User: My starting design is a 78-residue minibinder against a eukaryotic ribulose-phosphate 3-epimerase.

Target: MPVAKISPSMLSCDFAFLAAEAKRMEKNGAEWLHLDVMDGHFVPNLTWGAPIIQAIRPHTEAYFAGGQMYTFHIEATEQPLALIKQIHEAGMQAGVAIKPKTSIDKVLSEVAENCDMILVMTVEPGFGGQSFMAECLPKVEALRRKYPNLDIEVDGGLSLETIDASADAGANVIVAGTGIFKAEKPDEVIATFKEKVNEAQKKFA

Starting design: RRYLFDVPPGEEVFFLTALFRVRYGGRSIMVEVRHIFPETELDRRVGRDPSGILALHQEAAAEHQVFLDGLAAEMARL

Folding the sequences together gives this model.
């Protein structure tokens, strides 16, 4: 039975104090952090880039090159199984994301059986100000019913208003921005998300 | 809108995401670092070929490693 992993989206934090904000979210009970890098190479937006990186010195020994998991959108290739295999041969776990309008049929069976996580987007990627798309949750439920132990991530519009439906559908990795950072008590929001997810997972065992 | 991507109208985007274990001061946290690609930029750079997409992930991950090492150092200092 997968456990809750709450991942605050740091785009919603005070960028001037990124390290302090990251530490605060960890102390508030977050297991994951979610960072979007926009350095001006691929889109005109900027968040964090080389000048900030050059000012910082390495200290972590458990951290290794290449990371732990690569996640790609299934829509980016016509050969998703080959990419999953190559990621695994490179020593990484493999995640697969689907856009809101992409049918679950693209990932049920072979893709889901061979990857380590599925991300079901609940907003369109790349466009801000979108509301949570509850019509994506049947895809989450289909995945969870077939794969009780798979990590299933949702990203887009997650808040106290949408967590019940998301957890009940079977998501266990929760990305949330303003739903955490704009809350009066972010630690209580994170704890509520964990409780809702962990309780809902019991019905899929 | 805090999560704003200035993508040209009608352009699709893809995410290339890497998950890292970041350790600081005897603690650790998992960090998802996501790089945003317009679909036309992905097609231009590598096409939709698996080995090209993997290479782009590896290039991005090397840049993320440097950034995350610095972030971890600052978190440990605080």
């Amino acid at each position: 039975m997968p456990v809750a992993k709450i991942s605050p989206s740091m785009l919603s934090c005070d960028f001037a104090f990124l390290a302090a904000e990251a530490k605060r979210m960890e102390k508030n009970g977050a297991e994951w952090l979610h960072l979007d890098v926009m350095d001006g190479h691929f889109v005109p937006n900027l968040t964090w880039g080389a000048p900030i990186i050059q000012a910082i010195r390495p200290h972590t020994e458990a951290y290794f090159a290449g990371g732990q998991m690569y996640t790609f959108h299934i829509e980016a290739t016509e050969q998703p199984l080959a990419l999953i295999k190559q990621i695994h041969e490179a020593g990484m776990q493999a995640g697969v994301a689907i856009k809101p309008k992409t049918s679950i049929d693209k990932v049920l069976s072979e893709v889901a059986e061979n990857c380590d996580m599925i991300l079901v987007m609940t907003v369109e990627p790349g466009f801000g100000g979108q509301s949570f798309m509850a019509e994506c949750l049947p895809k989450v439920e289909a995945l969870r019913r077939k794969y009780p132990n798979l990590d299933i991530e949702v990203d887009g519009g997650l808040s106290l208003e949408t967590i019940d439906a998301s957890a009940d559908a079977g998501a266990n990795v929760i990305v949330a921005g303003t739903g955490i950072f704009k809350a009066e008590k972010p630690d209580e929001v994170i704890a509520t998300f964990k409780e809702k997810v962990n309780e809902a997972q019991k019905k899929f065992a | 809108r805090r999560y704003l991507f200035d993508v040209p109208p009608g352009e699709e985007v893809f995410f290339l995401t890497a998950l890292f274990r970041v350790r600081y001061g005897g603690r650790s946290i998992m960090v998802e670092v996501r790089h945003i690609f317009p679909e036309t930029e992905l097609d231009r750079r590598v096409g939709r070929d698996p080995s090209g997409i993997l290479a782009l992930h590896q290039e991005a991950a090397a840049e993320h490693q440097v950034f995350l090492d610095g972030l971890a150092a600052e978190m440990a200092r605080l």

How does it sit on the target?

Advisor: All the structures and binding effects here come from computation, not measurement. Two binder strands pair with target strands through backbone hydrogen bonds, the first along target Gln68 to Thr71 and the second along target Glu31 to Val37. The binder's long second helix runs from target Leu83 past Tyr70 to Leu18 and Ala19.

User: Do Met30→Pro and His57→Met make this a better binder?

Advisor: No, it's predicted to be no different. On the binder's second strand, proline has no amide hydrogen to donate, and position 30 loses its backbone bond to target Glu31 and its contact with Gln68. On the long helix, Met57 keeps histidine's contact with target Tyr70 and adds Thr71. The start remains the working design.

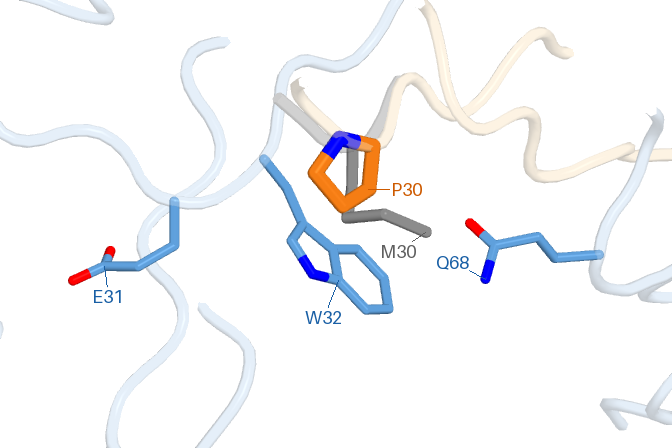
Met30→Pro is shown with the old side chain gray, the new one orange, and target Glu31, Trp32 and Gln68 blue. Dashes in these pictures mark polar contacts in a single prediction; the text goes by what most predictions agree on, which may be fewer bonds.

User: Tell me whether Phe20→Tyr with Glu32→Met affects binding.

Advisor: It doesn't appear to in the predictions. Either ring at binder position 20, on the first strand, lies against target Gly66 and Gly67. Met32 removes a negative charge near target Glu153 but gives up a hydrogen bond to His34, possibly an even trade. Neither change is kept.

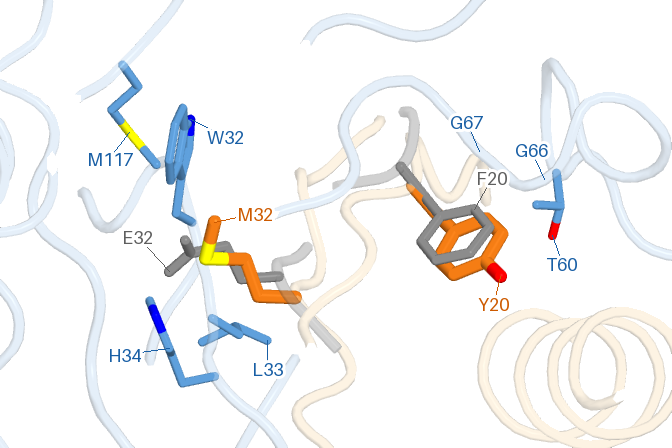
Phe20→Tyr and Glu32→Met appear with target Trp32, His34, Gly66 and Gly67.

User: Is the candidate with Met30→Pro and Ala60→Thr stronger or weaker than the working design?

Advisor: Weaker, by prediction, so it is dropped. Pro30 again loses target Glu31 and Gln68, while helix position 60 has no steady target contact either way. Perhaps proline carries a cost that Met57 offsets in the earlier pairing, but Thr60 could also be responsible.

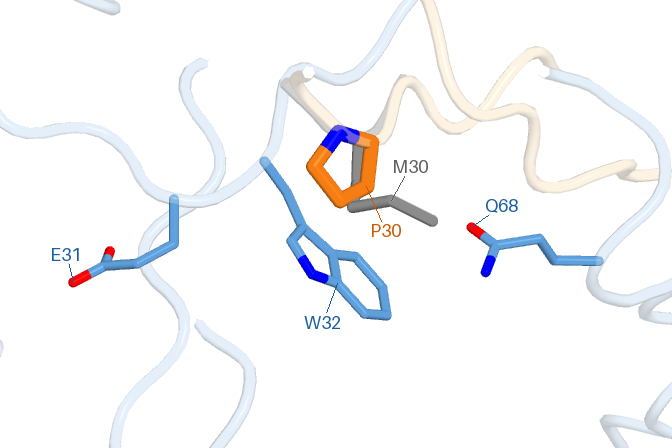
Met30→Pro is shown beside target Glu31, Trp32 and Gln68.

User: Is Ile53→Trp tolerated without loss of affinity?

Advisor: No, predicted affinity falls. Binder Ile53, early in the long helix, rests on target Ala76 and Leu83. Tryptophan keeps both and reaches Phe72, but binder Arg48 loses its hold on target Glu75 and Ala76. The bulky ring may disturb its neighbours, and isoleucine stays.

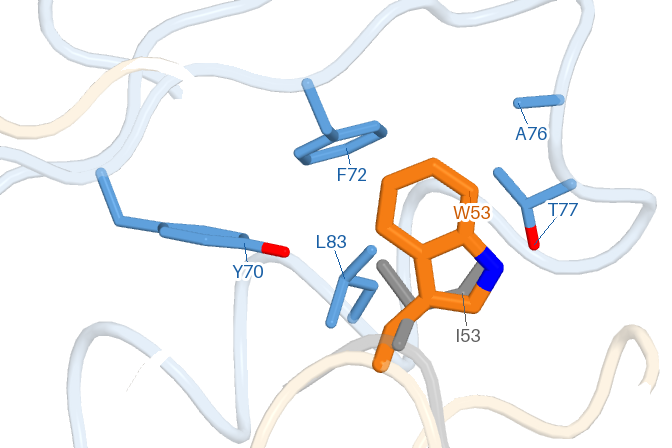
Ile53→Trp sits among target Tyr70, Phe72, Ala76 and Leu83.

User: Quick question: do Leu4→Pro and Asp6→Ser make it bind better?

Advisor: No, modelled binding stays about the same, and neither is kept. In the binder's opening loop, Leu4 only grazes target Met38 and Asn45, whereas proline settles against Leu11. Serine loses Asp6's contacts with target Pro44 and Asn45, hydrogen bonds included, which suggests these are dispensable or compensated for.

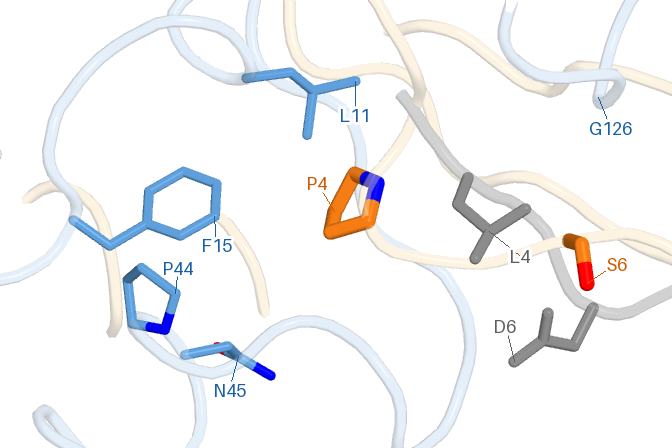
Leu4→Pro and Asp6→Ser are drawn with target Leu11, Pro44 and Asn45.

User: Do Leu54→Arg and Glu74→Phe make this a better binder?

Advisor: No, the prediction is a far worse one, so both are dropped. Binder Leu54 nestles against target Tyr70, Gln86 and Ile87, while arginine only skims that area. Farther along the helix, Phe74 loosens glutamate's contact with target Ala19. Putting a charge on a largely nonpolar patch is the likelier culprit, though neither change is tested alone.

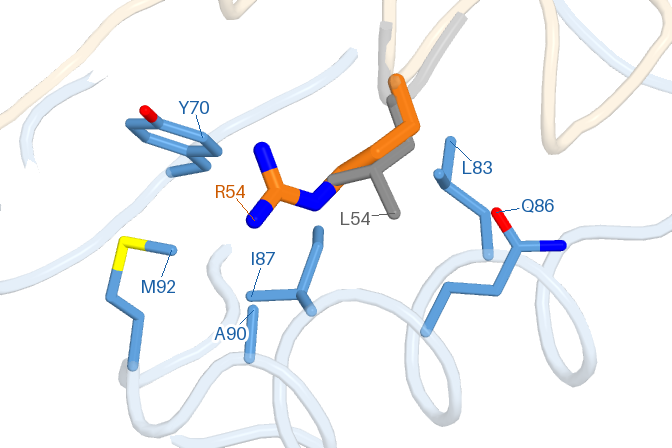
Leu54→Arg appears with target Tyr70, Leu83, Gln86 and Ile87.

User: Tell me whether Leu19→Arg affects binding.

Advisor: It seems to: computed binding weakens, so leucine stays. On the first strand, arginine retains leucine's backbone bonds and its contacts with target Trp32 and Met69, even adding a hydrogen bond to Gln93. That bond probably cannot repay the cost of taking a charge out of water beside those nonpolar side chains.

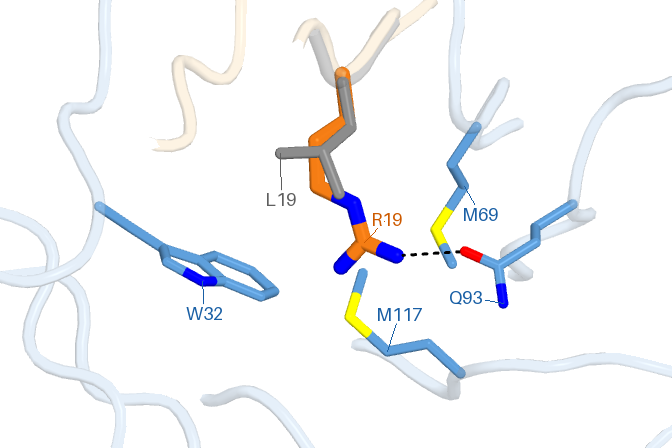
Leu19→Arg is shown with target Trp32, Met69 and Gln93.

User: Is the Val22→Asn candidate stronger or weaker than the working design?

Advisor: Neither, it's predicted to be about on par. Binder Val22, on the first strand, has no lasting target contact. Asparagine meets target Phe64, and its neighbours gain backbone bonds to target Tyr63 and Ala65. The extra pairing brings no clear benefit, so valine stays.

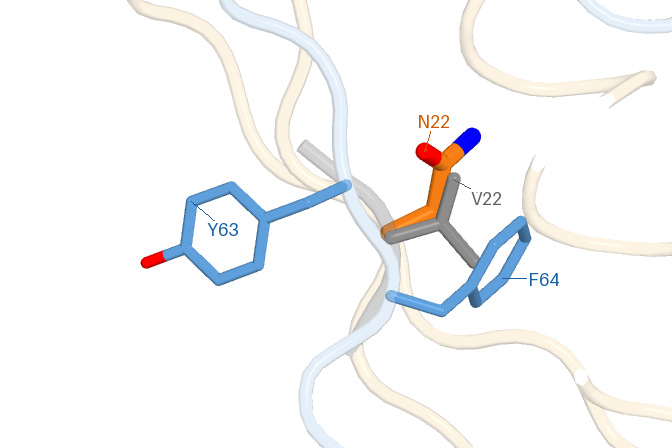
Val22→Asn lies beside target Tyr63 and Phe64.

User: Is Gly70→Trp tolerated without loss of affinity?

Advisor: Yes, with predicted affinity about unchanged. Binder Gly70, on the long helix, hardly reaches target Ile56, while tryptophan rests against it. Other binder contacts with target Asp36, Phe42 and Val43 disappear, perhaps cancelling the gain. The change isn't carried forward.

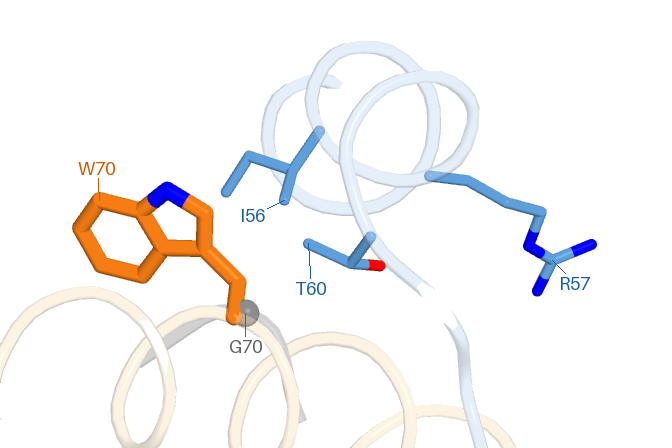
Gly70→Trp is drawn near target Ile56, Arg57 and Thr60.

User: Quick question: does Phe20→Val make it bind better?

Advisor: No, expected binding stays about the same, and phenylalanine remains. Valine trades the ring's contacts with target Gly66 and Gly67 for Phe64. Together with the tyrosine candidate, this suggests that binder position 20 is fairly permissive.

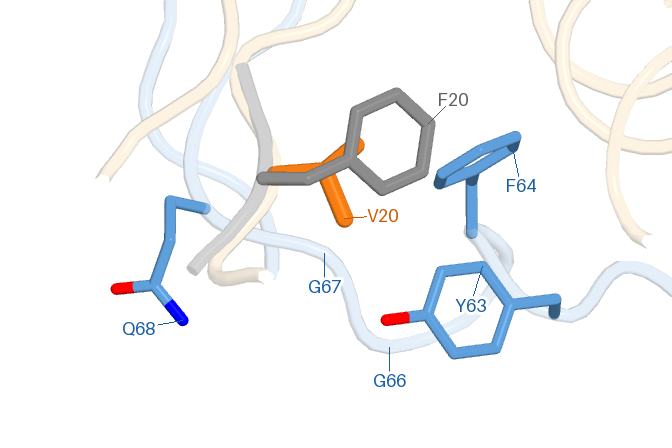
Phe20→Val appears with target Phe64, Gly66 and Gly67.

User: Does His57→Leu make this a better binder?

Advisor: Yes, it's predicted to, and Leu57 enters the working design. Both side chains lie against target Tyr70, but leucine is less polar and favors a helix, which may suit this spot. Binder Leu16 also gains contact with target Phe72, and binder Arg21 a backbone bond to target Gly66. The earlier Met57 is nonpolar too, but its pairing with Pro30 may mask a benefit.

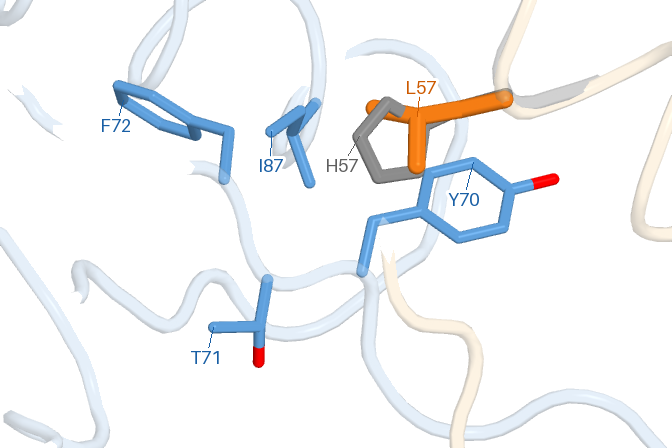
His57→Leu is shown among target Tyr70, Thr71, Phe72 and Ile87.

User: Tell me whether Ser51→Ala affects binding.

Advisor: It doesn't appear to, as modelled. Near the start of the long helix, this residue hydrogen-bonds to target Gln86 through its backbone, which alanine does too. The hydroxyl seems unnecessary, but with nothing gained, serine stays.

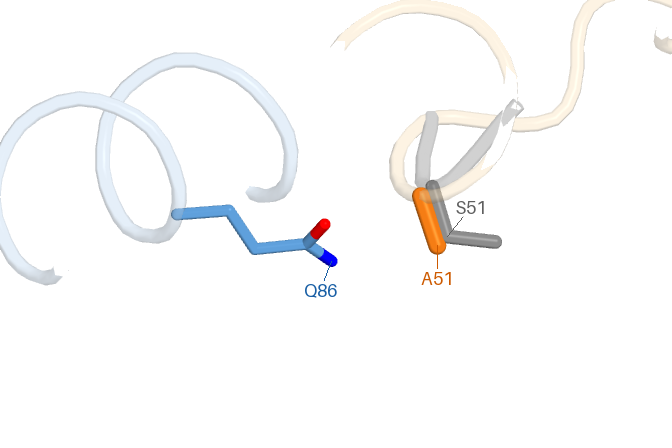
Ser51→Ala sits beside target Gln86.

User: Is the candidate with Ile36→Tyr and His64→Asp stronger or weaker than the working design?

Advisor: Stronger, by prediction, and both changes are kept. On the second strand, binder Ile36 touches target Met38. Tyrosine keeps that contact, spreads onto target Asp36, Pro125 and Gly126, hydrogen-bonds to Asp36 and pairs its backbone with Val37. On the helix, Asp64 gives up histidine's contact with target Val37. A ring with a polar tip plausibly suits this mixed surface, but the credit can't be assigned to either change alone.

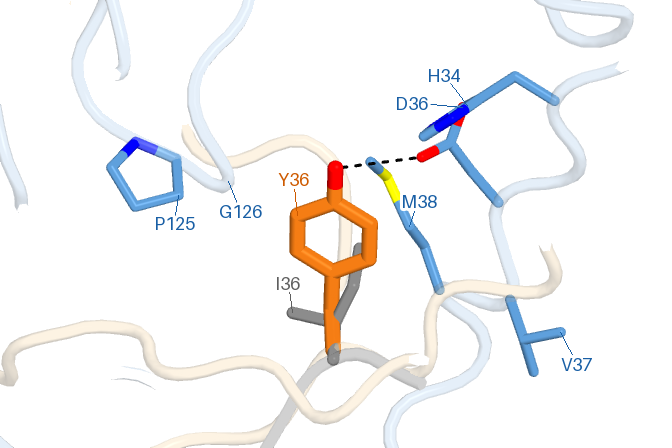
Ile36→Tyr is drawn with target Asp36, Val37, Met38, Pro125 and Gly126.

User: Is Val46→Thr tolerated without loss of affinity?

Advisor: Yes, and predicted affinity even improves, so Thr46 joins the working design. Neither residue, in the binder's first helix, makes steady contact with the target. Elsewhere, binder Val33 gains target Phe42, while binder Tyr36 and Phe67 lose target Pro125 and Leu35, respectively. The contacts don't explain this gain.

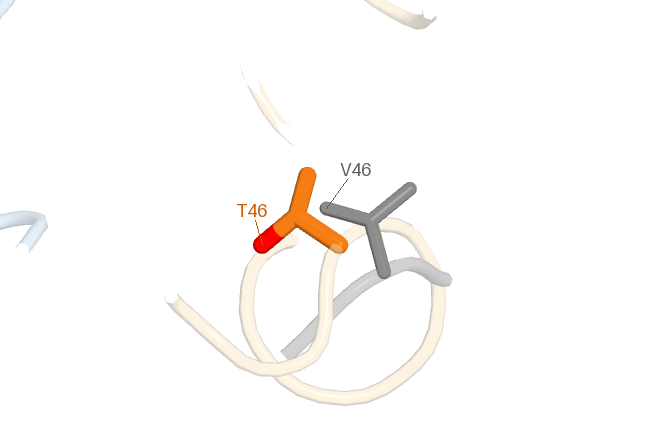
Val46→Thr is shown with no target residue close enough to draw.

User: Quick question: does Asp69→Tyr make it bind better?

Advisor: No, computed binding stays about the same, so aspartate remains. From the long helix, Asp69 hydrogen-bonds to the backbone of target Ala65. Tyrosine bonds to the backbone of target Arg57 instead and leans on Ile53, Ile56 and Tyr63. Binder Ala72 and Ala73 lose that same Tyr63, so the ring may just replace existing packing.

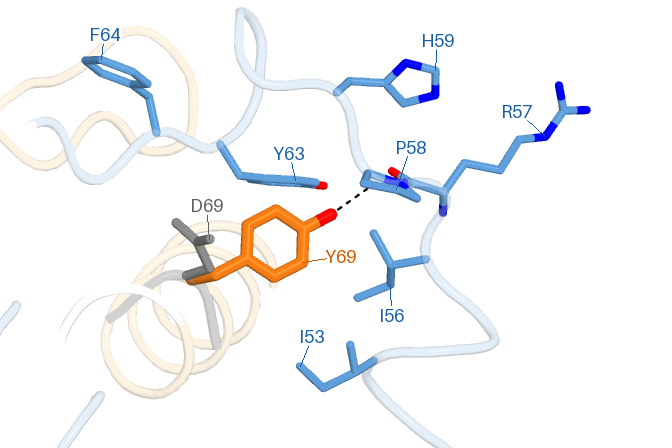
Asp69→Tyr appears among target Ile53, Ile56, Arg57 and Tyr63.

User: Do Asp6→Glu and Gly25→Ser make this a better binder?

Advisor: No, it's predicted to be no different, and neither is kept. In the working design, Asp6 bonds to target Asp39 through its backbone, as does glutamate. In the loop between the binder's strands, Ser25 loses glycine's backbone bond to target Ala62, at no apparent net cost.

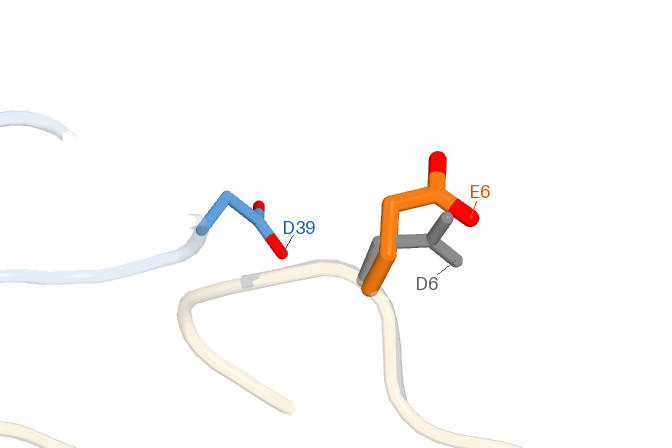
Asp6→Glu is shown beside target Asp39.

User: Which design comes out best overall?

Advisor: The one carrying Ile36→Tyr, Val46→Thr, His57→Leu and His64→Asp. It is predicted to bind far better than the start, and its interface is modelled with confidence.

Final design: RRYLFDVPPGEEVFFLTALFRVRYGGRSIMVEVRHYFPETELDRRTGRDPSGILALLQEAAAEDQVFLDGLAAEMARL

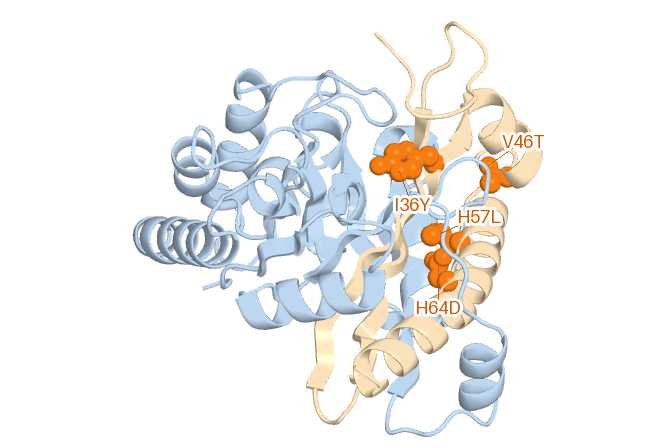
The whole final complex has the target pale blue and the binder pale orange, with side chains that differ from the start as orange spheres.

User: What does this target want from a binder?

Advisor: The predictions favor paired strands supported by nonpolar packing. Binder positions 17, 19, 21 and 23 make backbone bonds along target Phe64 to Thr71, and positions 30, 32, 34 and 36 along target Glu31 to Val37. Proline at 30 removes part of that pairing and appears in no improved candidate.

Among side chains, they favor medium-sized nonpolar ones: binder Leu19 against target Trp32 and Met69, binder Ile53 against target Ala76 and Leu83, and binder Leu54 and Leu57 against target Tyr70. They also favor binder Tyr36, which offers target Asp36 both a ring and a hydrogen bond, at least in combination with Asp64. Binder Thr46 is preferred for reasons the contacts leave open.

They argue against arginine at binder position 19 and probably at 54, and against tryptophan's bulk at 53. Positions 20, 22 and 51 accept the alternatives tried, and large rings at 69 or 70 add contacts without improving predicted binding. Matching the size and polarity of each patch seems to matter more than touching more of the target.